# Designing a nanobody against a siderophore-interacting protein

The target is a siderophore-interacting protein from Microbacterium.

Target sequence: MTTPLGSAWARSVWGRSARRRSALDALRDAVADGRAEVVAETLHRAVTLVVDGGGRVSAPLAPVRGRHAAAAALVDVLPRDAGTAATVASVNGAPALVVRRGAEVVAVVVTALRGRRIAMMWVVVNPDKLVHWNRSS

Starting nanobody, numbered sequentially along the chain: QVQLVESGGGLVQAGGSLRLSCAASGSIDDIEIMGWYRQAPGKERELVAAILTYLPFAYYADSVKGRFTISRDNAKNTVYLQMNSLKPEDTAVYYCAAGNNIDAMDYWGQGTQVTVSS

Predicted structure:
């Protein structure tokens, strides 16, 4: 994966795109596996997870800290029935993990990195916020 | 090698509004989160709001949801905290922070005082 040339504002954002995409690919595969210990291996030791469930989806109300707790929480929160698939897709011009049931986006995971590991995850499972992405994804 | 400069604090009556600004400079290429924290006398510093620098996602403490809004201007490397419906319990020194984990931010400003009188 090469960084686009010729755009000054894209260099800092796109210079990390390969690392972010690589980390998201690993997370996608681990989520598809469904075992929390596999997910934990993709995460920084001091990772923090926040979940926006909108009160309609059972989700932690406070940040979840640490790779094992965050991995378990992610596996619990993300839809995993037979009709769902996780892909790495563009959200507002940046890679994120998108979980779909058919054509419907049912979760989005946005990340921040420290080095090559995911140090923070924003998980959106709030149906009210997902409506934007179900119209424009 | 990141410098954060806060501004916009002050004294305001309950129910009033203030807007804080935080300008970031230096080696900001690896910074993906900016946020506001506050510390009232005798209390631990707490997260108020945080925002990603590359996507429009924000996180808010429950105590400020609906009243405070964090936003950013990436052309100026600046984040803002619009604080509405202020209460005396919002009185604190407000700090801007930058890093890649809301629990372990790497860079901190010197703080700006916000005082809400009843």
């Amino acid at each position: 994966m090469t960084t686009p040339l010729g755009s000054a504002w894209a260099r800092s954002v796109w210079g990390r795109s390969a690392r972010r995409r690589s980390a998201l690919d690993a997370l996608r595969d681990a989520v598809a596996d469904g075992r929390a210990e596999v997910v934990a291996e993709t995460l920084h030791r001091a990772v923090t997870l926040v979940v926006d469930g909108g009160g309609r989806v059972s989700a932690p109300l406070a940040p979840v800290r640490g790779r094992h707790a965050a991995a378990a929480a992610l596996v619990d929160v993300l839809p995993r029935d037979a009709g769902t698939a996780a892909t790495v897709a563009s959200v507002n011009g940046a890679p994120a993990l998108v979980v779909r049931r058919g054509a419907e986006v049912v979760a989005v995971v946005v990340t921040a990195l420290r080095g090559r590991r995911i140090a923070m995850m924003w998980v959106v499972v709030n149906p009210d916020k997902l409506v934007h992405w179900n119209r424009s994804s | 090698q990141v410098q954060l400069v806060e501004s916009g604090g002050g004294l305001v009556q309950a129910g009033g509004s203030l807007r804080l600004s935080c300008a970031a400079s230096g080696s900001i290429d690896d910074i993906e989160i900016m946020g506001w924290y506050r510390q009232a006398p005798g209390k631990e510093r707490e997260l108020v709001a945080a925002i990603l620098t590359y996507l429009p996602f924000a996180y808010y403490a429950d105590s400020v949801k609906g009243r405070f809004t964090i936003s950013r201007d990436n052309a100026k490397n600046t984040v803002y905290l619009q604080m509405n419906s202020l209460k005396p319990e919002d009185t604190a020194v407000y700090y801007c922070a930058a890093g890649n984990n809301i629990d372990a931010m790497d860079y901190w400003g010197q703080g700006t005082q916000v005082t809400v009188s009843s």

Every structure and binding outcome here comes from computation, and nothing has been measured.

## 1. I31M, L55I and A58G

The binder's Leu55, in CDR2, rests against target Val91, Asn92, Ala94 and Val110, while its Ile31 and Ala58 only graze target Arg16 and Trp122. What happens when all three change?

Computed binding stays about level, and the starting design remains the reference. The pose shifts: Ile55 meets target Val110 and Trp133, Met31 finds no steady partner, and Gly58 hardly makes contact. Binder Ile33 and Phe57 lose some packing, so the design seems to trade one fit for another.

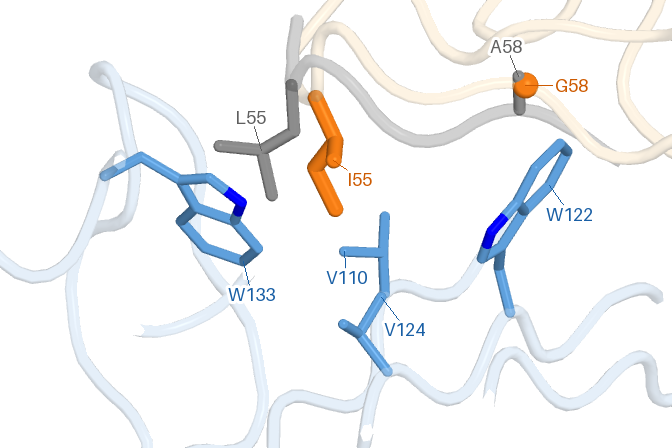
L55I and A58G near target Val110, Trp122 and Trp133, with the old binder overlaid on the new pose (old side chains gray, new ones orange, target residues blue). Only one of the repeated predictions is pictured each time, with dashes for its possible hydrogen bonds; the text goes by what most predictions agree on, which may be fewer bonds.

## 2. I33V and L55M

In CDR1, Ile33 contacts target Ala112, Met120 and Trp122. How does shortening it work alongside a flexible methionine in place of binder Leu55, beside target Val91 and Val110?

The modelled interaction gets stronger, and this design becomes the reference. Val33 keeps only target Trp122, and Met55 keeps Val91 and Val110. Fewer contacts do not explain a gain, and neither mutation can take sole credit.

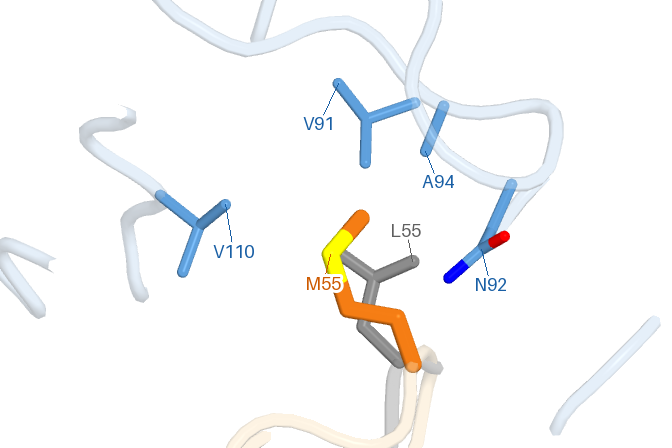
L55M beside target Val91, Asn92, Ala94 and Val110.

## 3. D103Y

Asp103, in CDR3, hydrogen-bonds to target Thr48 and forms a salt bridge with Arg65. Is an aromatic ring a fair exchange for those bonds?

Computed binding goes up, so Tyr103 is carried forward. It lies against target Thr48, Pro63 and Arg65, and binder Asp29 picks up a backbone hydrogen bond to target Arg16. Covering this surface probably pays better than an exposed charge pair, which must compete with water.

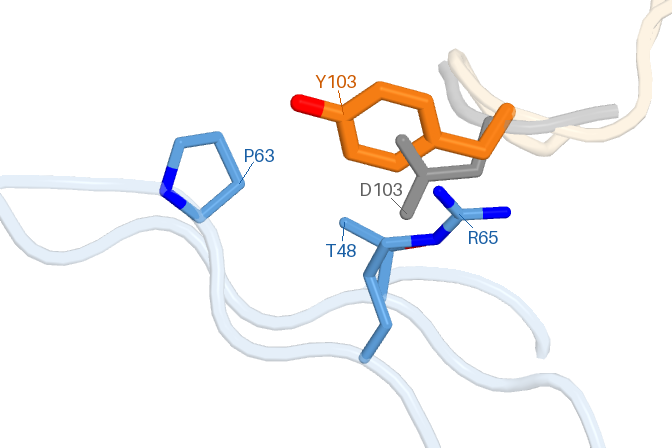
D103Y with target Thr48, Pro63 and Arg65.

## 4. D30S and N100F

Asp30, in CDR1, pairs with target Arg16, while Asn100, in CDR3, hydrogen-bonds to target Arg114 and the Leu113 backbone. What do serine and phenylalanine make of these sites?

The calculation strongly disfavors the pair and finds no reliable placement for the binder. Serine lacks the charge and phenylalanine the hydrogen-bonding groups, so either could be responsible.

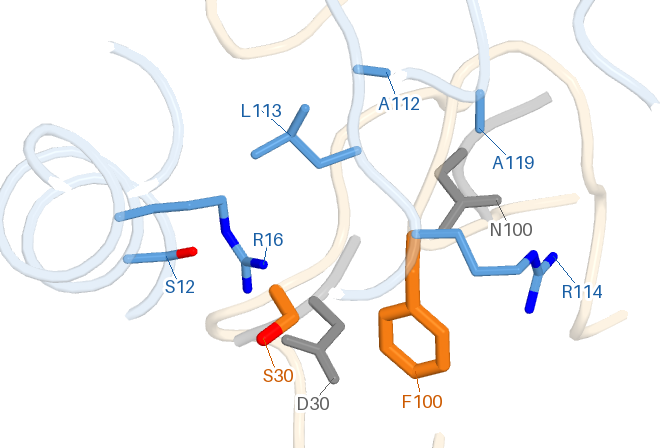
D30S and N100F overlaid on the reference pose, near target Arg16, Leu113 and Arg114.

## 5. E32Y and N100D

Glu32, in CDR1, forms a salt bridge with target Arg20 and touches Ala112. Like binder Asn100, it bonds to the target's Leu113 backbone. What if the negative charge moves from position 32 to 100?

Computed binding goes down sharply, leaving the pose uncertain. Tyrosine cannot form the salt bridge, and aspartate cannot donate a hydrogen bond as asparagine does. Both losses may matter.

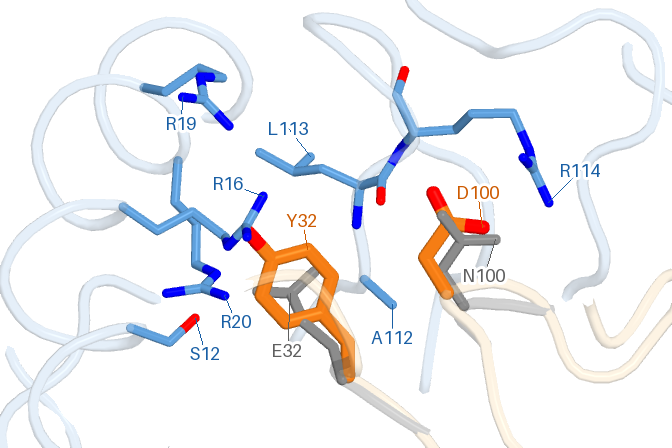
E32Y and N100D overlaid on the reference pose, near target Arg20, Leu113 and Arg114.

## 6. L52V, F57Y and Y59F

These CDR2 residues all touch target Trp122. Leu52 also reaches Val110; Phe57 reaches Val110, Val124 and Trp133; and Tyr59 reaches Val50 and Pro63. How do three conservative mutations fare?

The modelled interaction gets much weaker, with no dependable pose. A shorter side chain may leave a gap, or the relocated hydroxyl may sit poorly among the target's nonpolar groups.

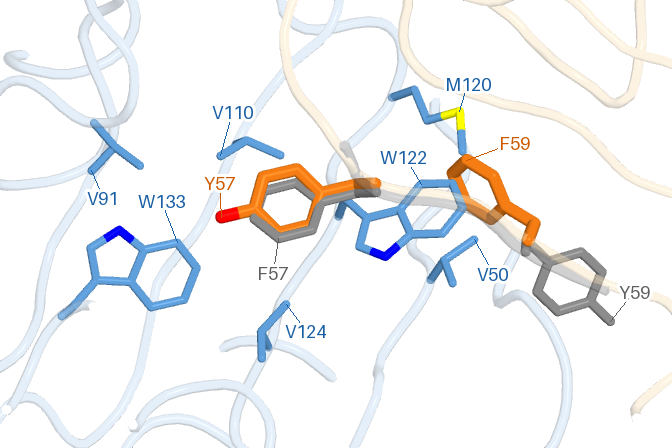
F57Y and Y59F overlaid on the reference pose, near target Val50, Val110, Trp122 and Val124.

## 7. M55I

In the current reference, binder Met55 touches target Val91, Asn92 and Val110. Does it matter whether this hydrophobic side chain is straight or branched?

Computed binding goes down with isoleucine, so methionine stays. Ile55 retains target Val91 and Val110 but not Asn92. Methionine's longer, more pliable chain may follow this surface better.

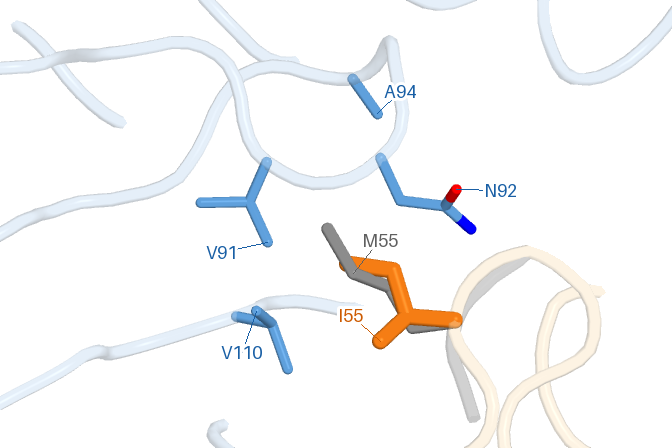
M55I beside target Val91, Asn92 and Val110.

## 8. D29F and N101L

The backbone of Asp29, in CDR1, bonds to target Arg16. Asn101, in CDR3, hydrogen-bonds to target Thr48 and the backbones of Ala46 and Ala119. What follows when both turn hydrophobic?

This design is heavily disfavored by the calculation, and it docks differently. Phe29 has no lasting contact, while Leu101 ends up by target Val110 and Trp122, its backbone bonded to Asn92. Losing Asn101's bonds plausibly unmoors the loop, though D29F may contribute.

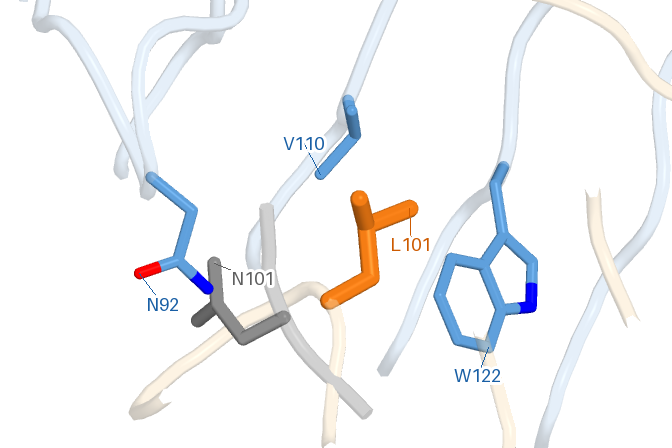
N101L near target Asn92, Val110 and Trp122, with the old binder overlaid on the new pose.

## 9. L52F and P56V

Binder Leu52 sits against target Val110 and Trp122, and binder Pro56 just brushes target Asn92. What does more hydrophobic bulk in CDR2 bring?

The modelled interaction gets weaker. Phe52 adds target Thr111, Ala112 and Met120 to its contacts, Val56 stays peripheral, and binder Ile102 loses target Pro63. The ring may crowd the interface, or the loop may miss its proline; more contacts need not mean a better fit.

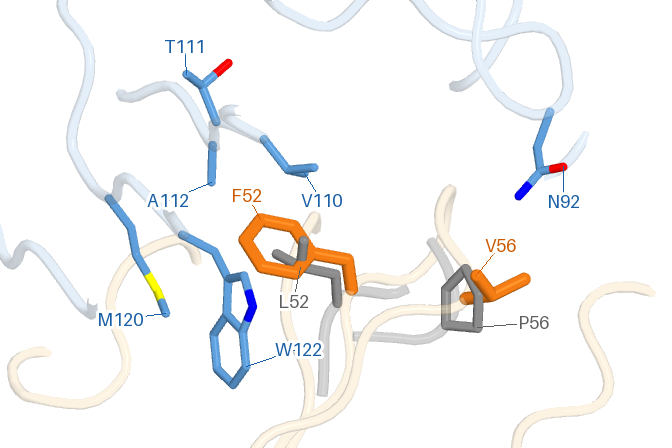
L52F and P56V with target Asn92, Val110, Met120 and Trp122.

## 10. N101I and D106Q

In CDR3, Asn101 bonds to target Ala46, Thr48 and Ala119, and Asp106 forms a salt bridge with target Arg114. How does the loop respond to isoleucine and a neutral amide?

Computed binding goes down steeply, and no trustworthy pose emerges. This again suggests that binder position 101 needs hydrogen-bonding groups, although the missing charge at 106 could share the blame.

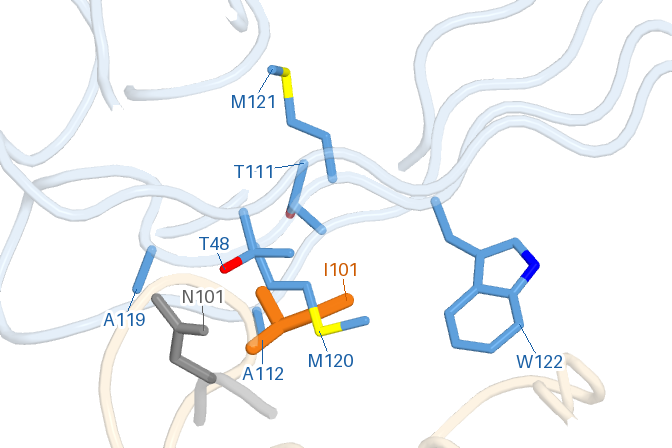
N101I overlaid on the reference pose, near target Thr48, Ala119 and Met120.

## 11. D29P, P56D and I102P

Binder Asp29 holds target Arg16 through its backbone, Pro56 skims target Asn92, and Ile102 contacts target Thr48, Pro63 and Met120. What comes of adding prolines to CDR1 and CDR3 while removing one from CDR2?

The calculation favors this design, and all three mutations enter the reference. Pro29 keeps the bond to target Arg16, Asp56 gains a backbone bond to Asn92, and Pro102 meets Met120 and Trp122. Binder Tyr103 adds target Val50, Met120 and a backbone bond to Arg65, while binder Glu32, Leu52 and Tyr59 lose some packing. The prolines may stiffen their loops in useful shapes, but no single mutation is isolated.

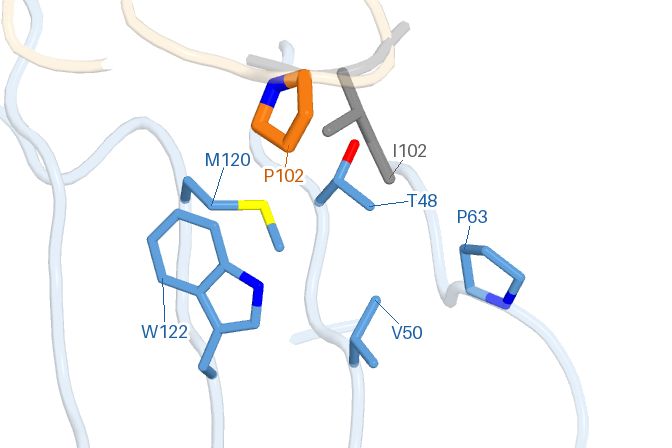
I102P with target Thr48, Pro63, Met120 and Trp122.

## 12. L52A, F57P and Y59W

Binder Leu52, Phe57 and Tyr59 gather around target Trp122, with Phe57 also on Val110 and Val124, and Tyr59 on Val50. What if two shrink and the third grows?

The modelled interaction gets far weaker, and the binder's position becomes unclear. Alanine and proline probably leave nonpolar target surface uncovered, and proline may also distort the binder's strand.

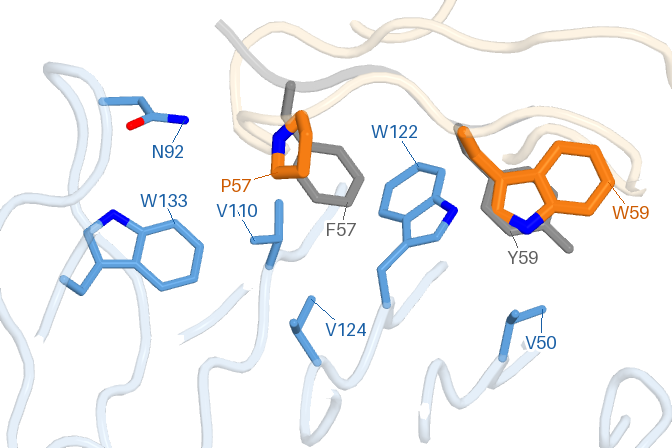
F57P and Y59W overlaid on the reference pose, near target Val50, Val110, Trp122 and Val124.

## 13. M55K

Binder Met55 now lies on target Val91, Ala94 and Val110. Can lysine, also long and flexible, do the same job?

Computed binding goes down greatly, without a credible pose. The likely cost is placing a charge against a nonpolar patch with no acidic partner.

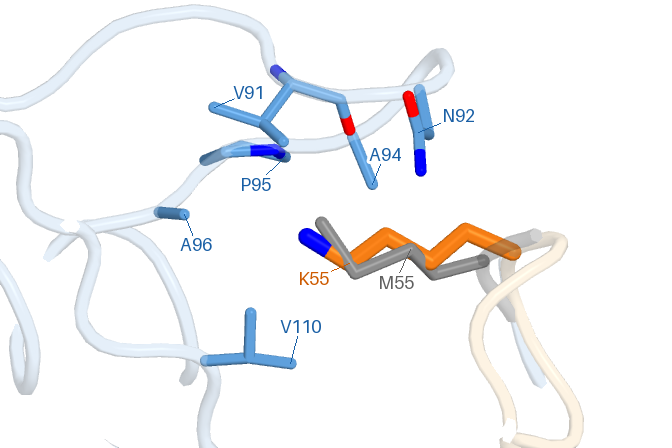
M55K overlaid on the reference pose, near target Val91, Ala94 and Val110.

## 14. N100L

Binder Asn100 touches target Leu113 and hydrogen-bonds to its backbone. How does leucine, similar in size, compare?

It is strongly disfavored by the calculation. Leu100 contacts target Leu113 and Arg114, but the hydrogen bond is gone. This lone mutation suggests that the amide is what matters, consistent with the earlier phenylalanine and aspartate designs.

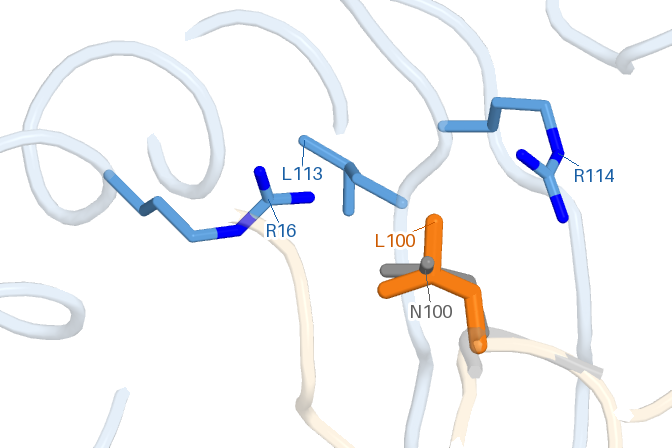
N100L with target Arg16, Leu113 and Arg114.

## 15. L52V and Y103K

Binder Leu52 touches target Trp122. Binder Tyr103 covers target Thr48, Val50, Pro63 and Met120, with a backbone bond to Arg65. What do valine and lysine offer here?

The modelled interaction gets much weaker. Val52 still reaches target Trp122, but binder Pro102 no longer does. Lys103 touches target Thr48, Pro63 and Arg65 while losing Val50, Met120 and the backbone bond. Reduced coverage and repulsion from Arg65 are plausible causes, though L52V may contribute.

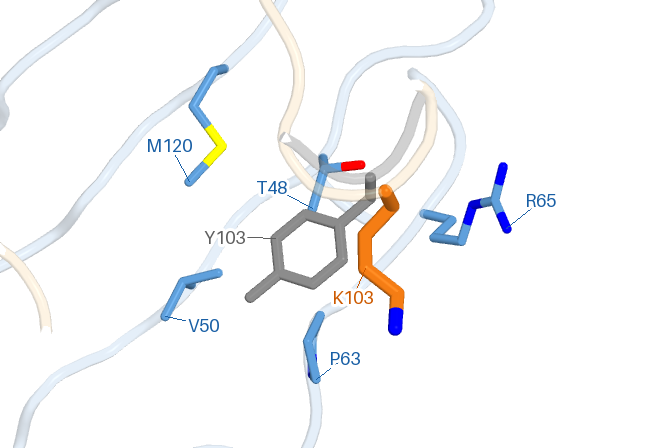
Y103K with target Thr48, Val50, Pro63, Arg65 and Met120.

## 16. Y54I

Tyr54, in CDR2, nestles against target Val13, Arg20 and Ala94 and hydrogen-bonds to the Thr111 backbone. What changes with a compact aliphatic side chain?

Computed binding goes down sharply, and the pose cannot be assigned with confidence. Isoleucine probably lacks both the ring's reach and the hydroxyl that ties it to the target's strand.

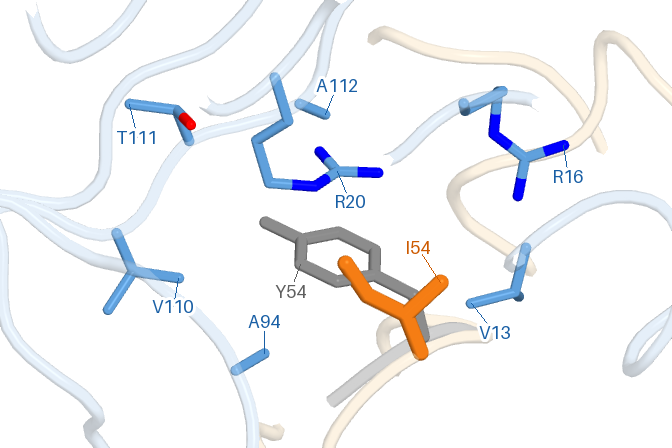
Y54I overlaid on the reference pose, near target Val13, Arg20, Ala94 and Thr111.

## What the predictions favor

Design 11 is the best overall, carrying D29P, I33V, L55M, P56D, I102P and D103Y. Its predicted binding is far stronger than the starting design's, and its interface is modelled with confidence.

Final sequence: QVQLVESGGGLVQAGGSLRLSCAASGSIPDIEVMGWYRQAPGKERELVAAILTYMDFAYYADSVKGRFTISRDNAKNTVYLQMNSLKPEDTAVYYCAAGNNPYAMDYWGQGTQVTVSS

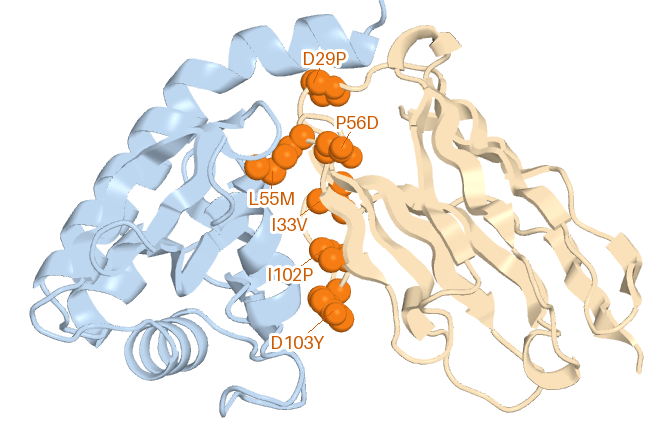
The whole final complex, with the target pale blue, the binder pale orange and side chains that differ from the start as orange spheres.

The predictions favor nonpolar coverage of the target's strands, secured by hydrogen bonds to its backbone. Single mutations give the clearest evidence. The binder does best with a flexible, uncharged Met55 on target Val91 and Val110, an aromatic Tyr103 across Thr48 and Pro63, and Tyr54 and Asn100 bonding to the backbones of Thr111 and Leu113.

Combined mutations suggest, less firmly, keeping binder Leu52, Phe57 and Tyr59 around target Trp122, Asn101 bonded to Ala46, Thr48 and Ala119, and the acidic Glu32 and Asp106 facing the target's arginines. Prolines at binder positions 29 and 102 are compatible with this fit.

The calculations argue against burying a charge at binder position 55, placing lysine beside target Arg65, or exchanging the backbone-bonding side chains for purely hydrophobic ones.